Side-chain changes in a nanobody against a Vibrio Rap1a domain protein

The site on this target, a Rap1a immunity protein domain-containing protein from Vibrio, poses a problem of mixed chemistry. Its helices place hydrophobic side chains beside charged ones, so a binder must cover nonpolar surface without leaving buried charges unpaired. All structures and outcomes here are computed, and none is measured.

Target sequence: MRQVGYVVLLLASLFTTVVYAEKNMSCTDVGITASNMYLAYWKGEQIHHIVEDNLSGKSFRDKEIVHLIGGVLERLDPDIPKSELRAQRNSLKNTLKRYCLNGEFD

Starting nanobody (VHH) sequence: QVQLVESGGALVQPGGSLRLSCAASGFTFGYSILRWYRQAPGKEREWVAGMMSGTGATSYEDSVKGRFTISRDDARNTVYLQMNSLKPEDTAVYYCNVLQITQYWGQGTQVTVSS

Here is the predicted structure of the unmutated complex.
């Protein structure tokens, strides 16, 4: 009984793991991802490297979001003062979160 | 401002080939998502092909895999859809679409496949 129950629980656990769909980022995580990619861009990383580093393990929908964030970085003014870095980063984070909450990525 | 203009739609016999063009102005592709859609009479618009332009990764609707190829020419700022082994079921108005944060649409080009 206990050995049979253990085997059943193991199989159910493995079966549950196998059928799990790849999870989309929450809209909070979309904003955080944009914020982290912005920071990497400000530190001088090339956009194609930033995009590629953020693709691993993501759903197709979230890979598209990461790619689109790369496009936002590409269009930023490169000459902003260092004193405005925090404000621009927060604006990007909040904007991408808002677009996600409005269903713009669905 | 962004503008997309499709061209290359024509009447073609089954088994034939056709290349559609979508000339973009007002932006460079960069990390845009480039797409082709089509709409047959009396049907909803359906996605056909896509490209994440920054990485070059492509994807296709199942019924066109192996027959259609999306590509781009950055120097001409143009997206292409090469359509081979055309079937009557491919008859539709074909639309170019570009997604940055917002979507941009062309006005469409008619493709007719019939004997």
């Amino acid at each position: 009984m206990r050995q049979v129950g253990y085997v059943v629980l193991l199989l159910a656990s493995l079966f549950t793991t196998v059928v799990y769909a790849e999870k989309n980022m929450s809209c909070t995580d979309v904003g955080i991802t944009a914020s982290n990619m912005y920071l990497a861009y400000w530190k001088g990383e090339q956009i194609h490297h930033i995009v590629e580093d953020n693709l691993s393990g993501k759903s197709f929908r979230d890979k598209e979001i990461v790619h689109l964030i790369g496009g936002v970085l590409e269009r930023l003014d490169p000459d902003i003062p260092k004193s405005e870095l925090r404000a621009q980063r927060n604006s990007l984070k909040n904007t991408l979160k808002r677009y996600c909450l409005n269903g713009e990525f669905d | 401002q962004v503008q997309l203009v499709e061209s290359g739609g024509a009447l073609v016999q089954p088994g034939g080939s056709l290349r559609l063009s979508c000339a973009a102005s007002g932006f460079t592709f960069g990390y845009s998502i480039l797409r082709w859609y089509r709409q047959a009479p009396g049907k909803e618009r359906e996605w056909v092909a896509g490209m994440m332009s920054g990485t070059g990764a492509t994807s296709y609707e199942d019924s066109v895999k192996g027959r259609f190829t999306i590509s781009r020419d950055d120097a001409r700022n143009t997206v292409y859809l090469q359509m081979n082994s055309l079937k009557p079921e491919d008859t539709a108005v074909y639309y170019c679409n570009v997604l940055q944060i917002t979507q941009y649409w062309g006005q469409g080009t008619q493709v007719t496949v019939s004997s």

Numbering is sequential along each chain and follows no antibody scheme. Mutations are always in the binder, and each variant is compared with the parent sequence, the best design at that point.

Variant 1. S to V at position 53 replaces a CDR2 serine that grazes target H67. The predicted result is a large loss of binding. No reliable complex emerges. So slight a contact does not explain this, although the loop may need a small or polar residue here.

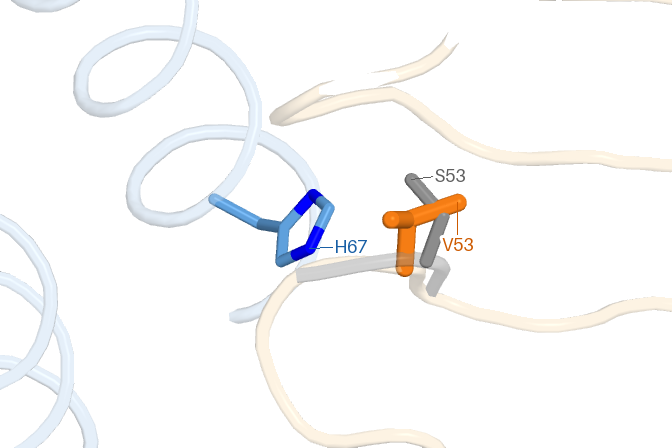
S to V at position 53 near target H67, overlaid on the parent's pose, with the old side chain gray, the new one orange and target residues blue. Each close-up shows one of several predicted models, with close polar atoms joined by dashes; the text counts only contacts that most of the models share.

Variant 2. G to A at position 30 adds a methyl group in CDR1, where the glycine brushes target E74. The mutation makes predicted binding much weaker, and the binder's placement becomes uncertain. Glycine may permit a backbone conformation that alanine disfavors.

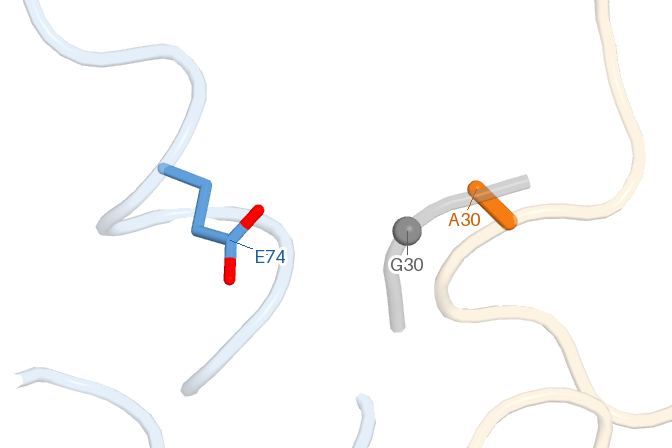
G to A at position 30, with target E74.

Variant 3. Q to Y at position 100 replaces a CDR3 glutamine in marginal contact with target L68 and R75. In the model, binding appears greatly diminished, with no dependable pose. The rigid ring may be hard to accommodate, but the old contacts offer little explanation.

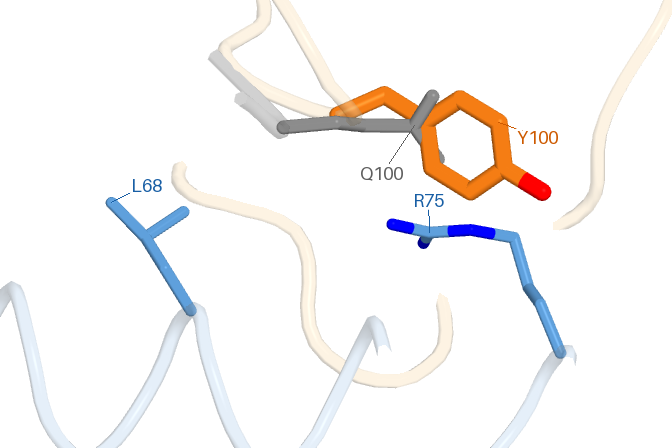
Q to Y at position 100, overlaid on the parent's pose, with target L68 and R75.

Variant 4. Y to P at position 31 accompanies I to L at position 33, both in CDR1. Y31 lies against target I47, V51, H67, G70 and G71 and makes a backbone hydrogen bond to H67, while I33 contacts target E64 and L68. The variant is predicted to grip far less firmly and has no settled orientation. Losing the broad aromatic contact is a plausible cause, though the mutations are not separated.

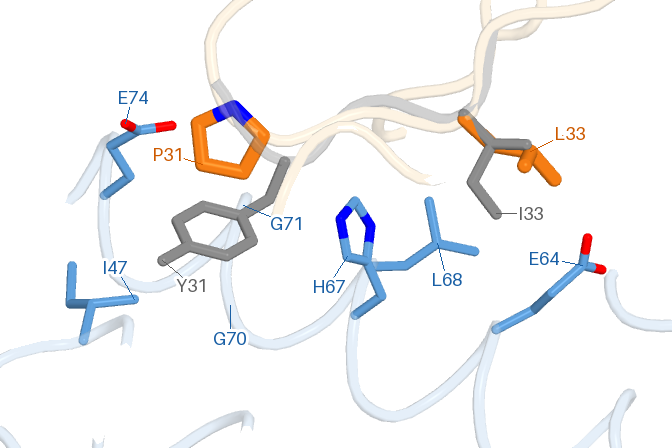
Y to P at position 31 and I to L at position 33, overlaid on the parent's pose, with target I47, E64, H67, L68, G70, G71 and E74.

Variant 5. G to S at position 54 in CDR2 is paired with L to P at position 99 in CDR3. G54 hydrogen-bonds through its backbone to target H67, and L99 rests on target L68. The variant is predicted to associate much less readily, and no credible complex forms. Proline could remove a hydrophobic contact and distort CDR3, but the serine may also contribute.

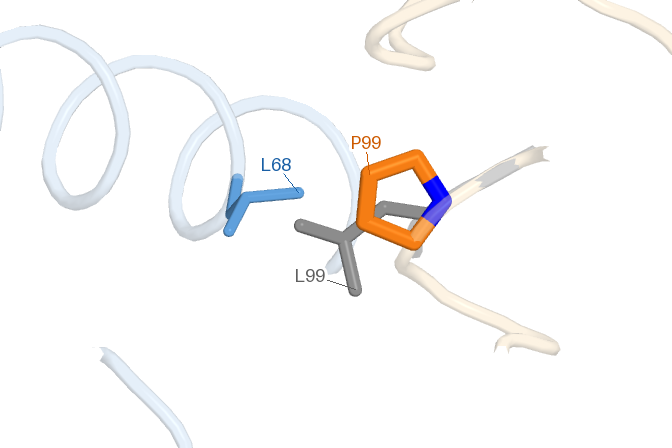
L to P at position 99, overlaid on the parent's pose, with target L68.

Variant 6. G to K at position 54 is combined with I to L at position 101. G54 supplies the backbone bond to target H67, and I101 in CDR3 contacts target V72 and Y99. Predicted binding goes up, and this variant becomes the parent sequence. K54 keeps the hydrogen bond and now lies against H67, while L101 adds target L96 and F105 to its contacts. Binder R35 gains a salt bridge to target E64 and a hydrogen bond to the F105 backbone, and binder L99 also reaches F105. Leucine's shape may suit this hydrophobic patch, and lysine's methylene chain may cover the histidine, but neither mutation can be credited alone.

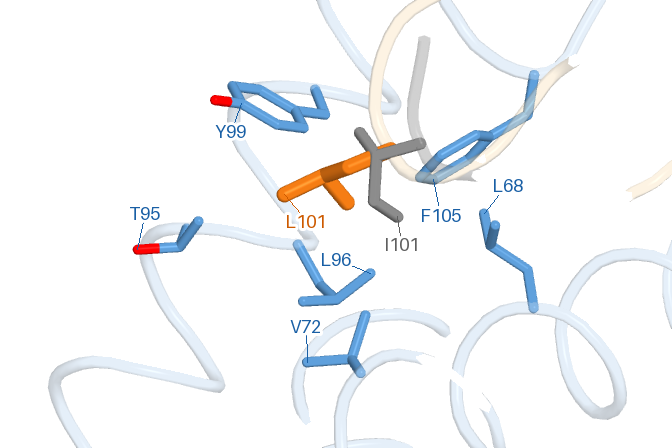
I to L at position 101, with target L68, V72, T95, L96, Y99 and F105.

Variant 7. G to A at position 30 joins K to R at position 54. G30 now grazes target H67, the residue that K54 both contacts and hydrogen-bonds to. The computed outcome is a large loss, without a reliable pose. The alanine was harmful by itself in variant 2, so the result says little about arginine.

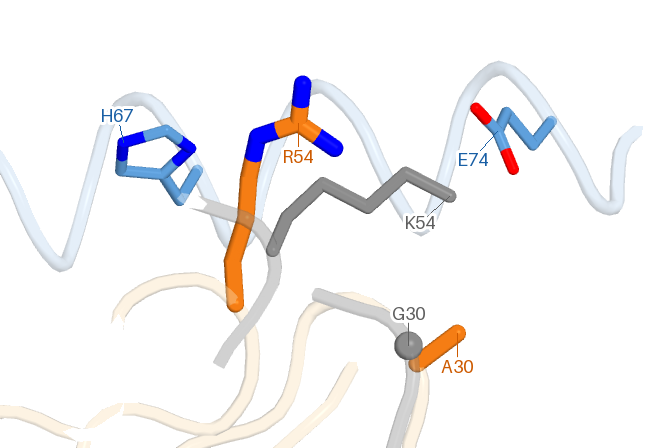
K to R at position 54 and G to A at position 30, with target H67 and E74.

Variant 8. I to F at position 33 comes with S to K at position 53. In this parent, I33 sits against target E64 and H67, and S53 only skims H67. The pair makes modelled binding much weaker and leaves the complex undefined. Both side chains grow, and either could crowd the loops against the target helix.

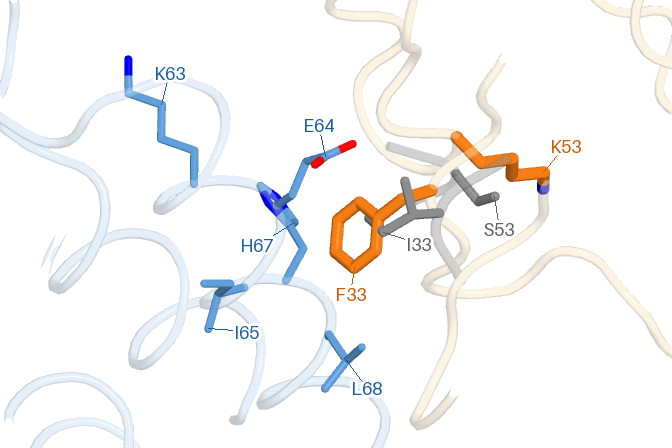
I to F at position 33 and S to K at position 53, with target K63, E64, I65, H67 and L68.

Variant 9. G to Y at position 30 is made with T to I at position 102. G30 lightly touches target H67, and T102 in CDR3 contacts target Y99 and E104. Predicted binding appears sharply diminished, with no trustworthy placement. This again fits a need for glycine at position 30, although the isoleucine's share is unknown.

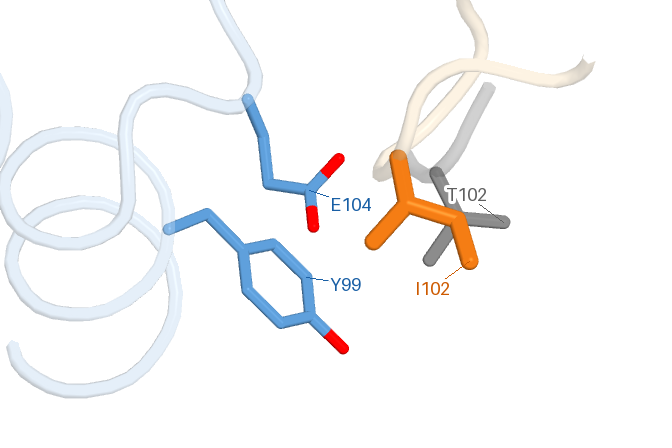
T to I at position 102, with target Y99 and E104.

Variant 10. S to Y at position 53 accompanies Q to M at position 100. The original residues make only glancing contact with target H67 and L68, respectively. The variant is expected to grip far less firmly. Both new side chains keep the same faint contacts, which leaves the loss unexplained. Every replacement of S53 tried is larger and occurs in a much poorer variant, suggesting a constraint within the loop.

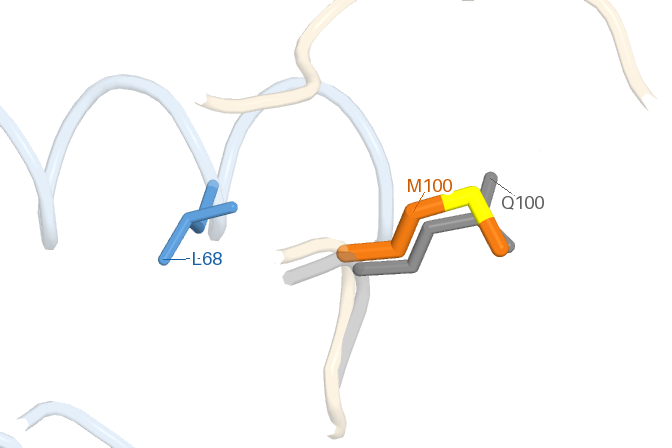
Q to M at position 100, with target L68.

Variant 11. M to L at position 52 alters a CDR2 residue nestled among target F60, K63, E64 and H67. The variant is predicted to associate more readily and becomes the parent sequence. L52 touches the same residues, so the contacts alone do not explain the gain. Leucine is less flexible than methionine and may fit at lower entropic cost against the rings and the aliphatic stems of K63 and E64.

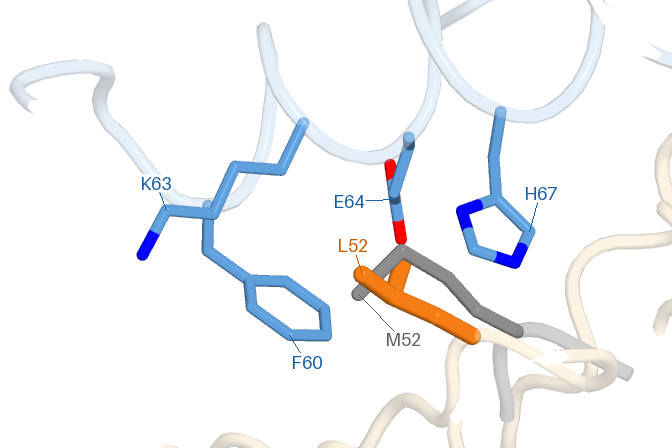
M to L at position 52, with target F60, K63, E64 and H67.

Variant 12. Q to R at position 100 replaces the glutamine that brushes target L68. Predicted binding stays about level, and the parent is retained. R100 brings its positive charge near target R75, with little apparent penalty. Given the tyrosine and methionine results, this position may prefer a flexible, polar side chain that can turn toward water.

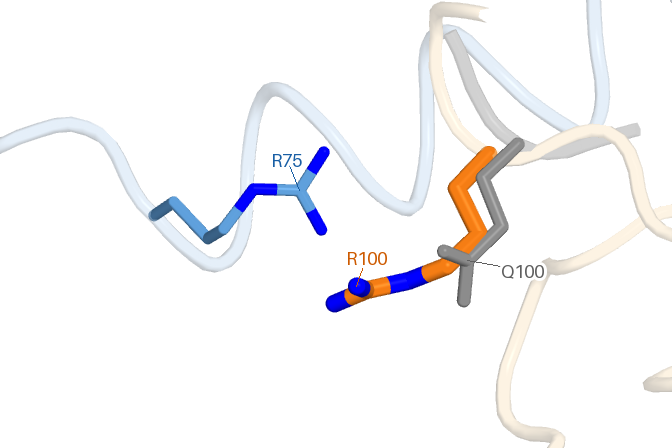
Q to R at position 100, with target R75.

Variant 13. L to F at position 52 is paired with L to Q at position 101. L52 contacts target F60, K63, E64 and H67, and L101 currently contacts target Y99 and F105. The prediction is a large loss, with no well-defined complex. Phenylalanine may be too bulky, or glutamine too polar for its aromatic neighbors; the variant does not distinguish these possibilities.

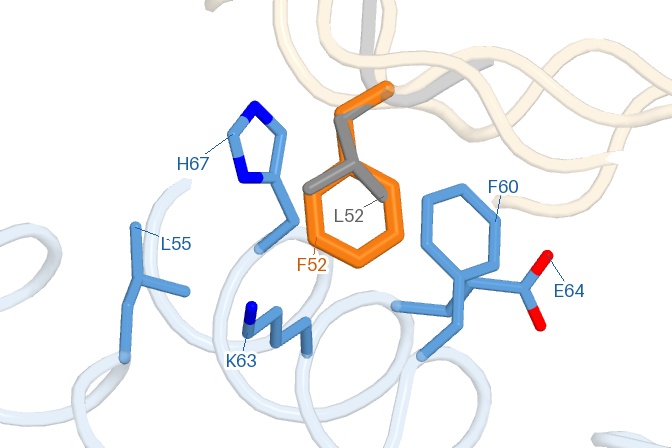
L to F at position 52, overlaid on the parent's pose, with target L55, F60, K63, E64 and H67.

Variant 14. R to P at position 35, at the end of CDR1, comes with T to N at position 58 in CDR2. R35 pairs with target E64 and hydrogen-bonds to the F105 backbone, whereas T58 just skims target F60. The mutations make predicted binding much weaker, and the pose becomes unreliable. Proline cannot replace either arginine interaction and may disturb the fold, making it the likelier, though unisolated, cause.

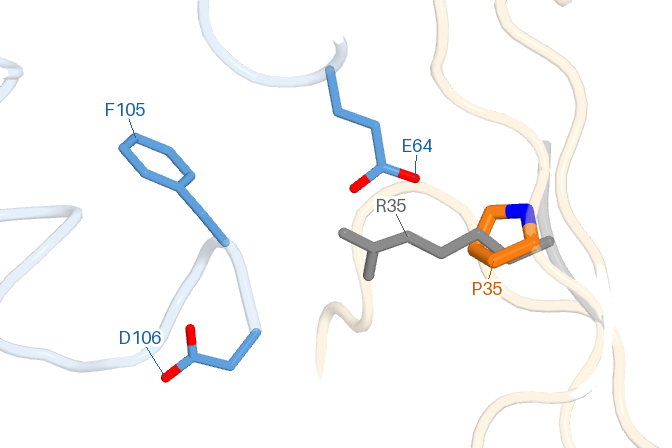
R to P at position 35, overlaid on the parent's pose, with target E64, F105 and D106.

Variant 15. Y to K at position 31 replaces the ring spanning target I47, V51, H67, G70, G71 and E74. In the model, binding appears greatly diminished, and no dependable orientation remains. The target glycines probably leave a flat stretch of helix that suits a ring. A slender, charged lysine would cover it poorly, even with E74 nearby.

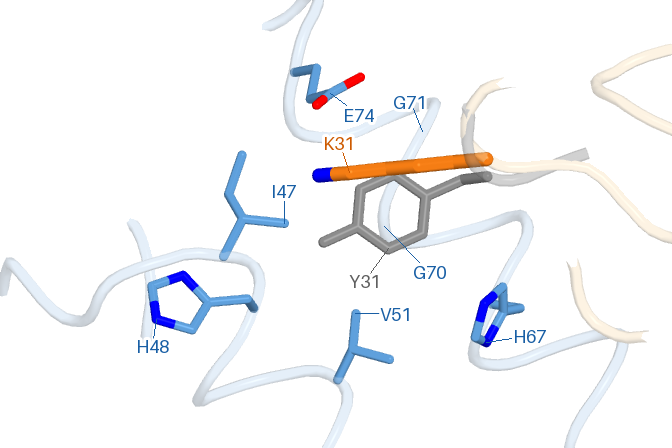
Y to K at position 31, overlaid on the parent's pose, with target I47, H48, V51, H67, G70, G71 and E74.

Variant 16. I to V at position 33 is combined with A to S at position 57 in CDR2. I33 contacts target E64 and H67, and A57 grazes target F60. The variant is predicted to grip more firmly and becomes the parent sequence. V33 retains only E64, S57 still grazes F60, and binder L101 regains contact with target L96. The smaller valine may let the binder seat better, but its effect is not separated from the serine's.

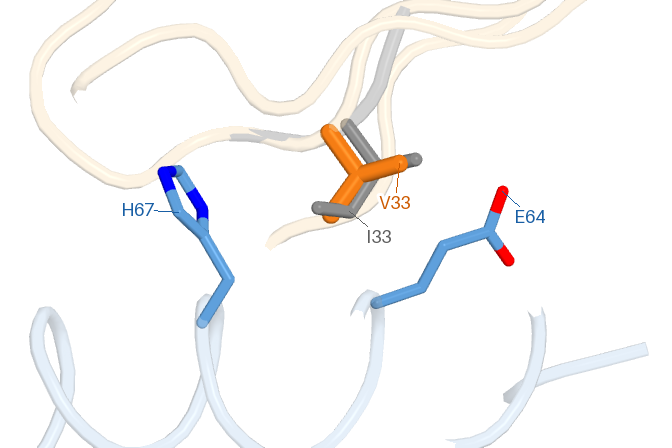
I to V at position 33, with target E64 and H67.

Variant 16 is the best design overall, with a confidently modelled interface and far better predicted binding than the start. It carries V33, L52, K54, S57 and L101.

Final sequence: QVQLVESGGALVQPGGSLRLSCAASGFTFGYSVLRWYRQAPGKEREWVAGMLSKTGSTSYEDSVKGRFTISRDDARNTVYLQMNSLKPEDTAVYYCNVLQLTQYWGQGTQVTVSS

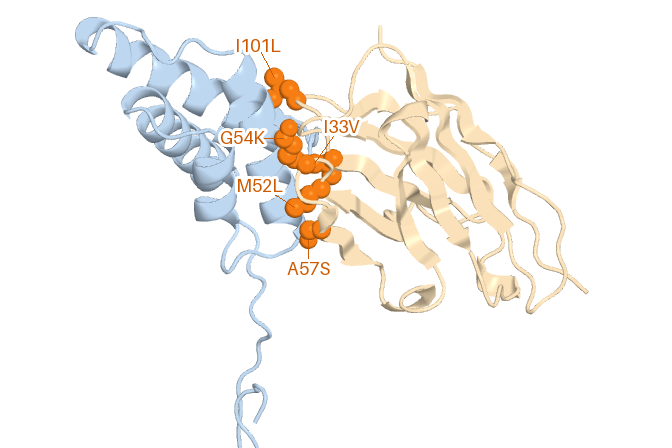
The final complex, with the target pale blue, the binder pale orange and side chains that differ from the start as orange spheres.

The predictions favor a binder that surrounds target H67 and E64. An aromatic ring at binder position 31 covers the surface from I47 to G71, leucine at 52 fits beside F60, and K54 lies against H67 while bonding to it through the backbone. R35 supplies the countercharge for E64, with a compact valine nearby at 33. In CDR3, leucines at 99 and 101 cover target L68, L96, Y99 and F105, and T102 also contacts Y99. Binder R35, framework Y37 and Q103 hydrogen-bond to the backbone of the target's E104 to D106 loop.

The predictions also favor keeping binder G30 and S53, despite their slight contacts, and a flexible polar residue at 100. They argue against lysine at 31 and, on the weaker evidence of paired mutations, against proline at 31, 35 or 99, phenylalanine at 33 or 52, and a polar residue at 101.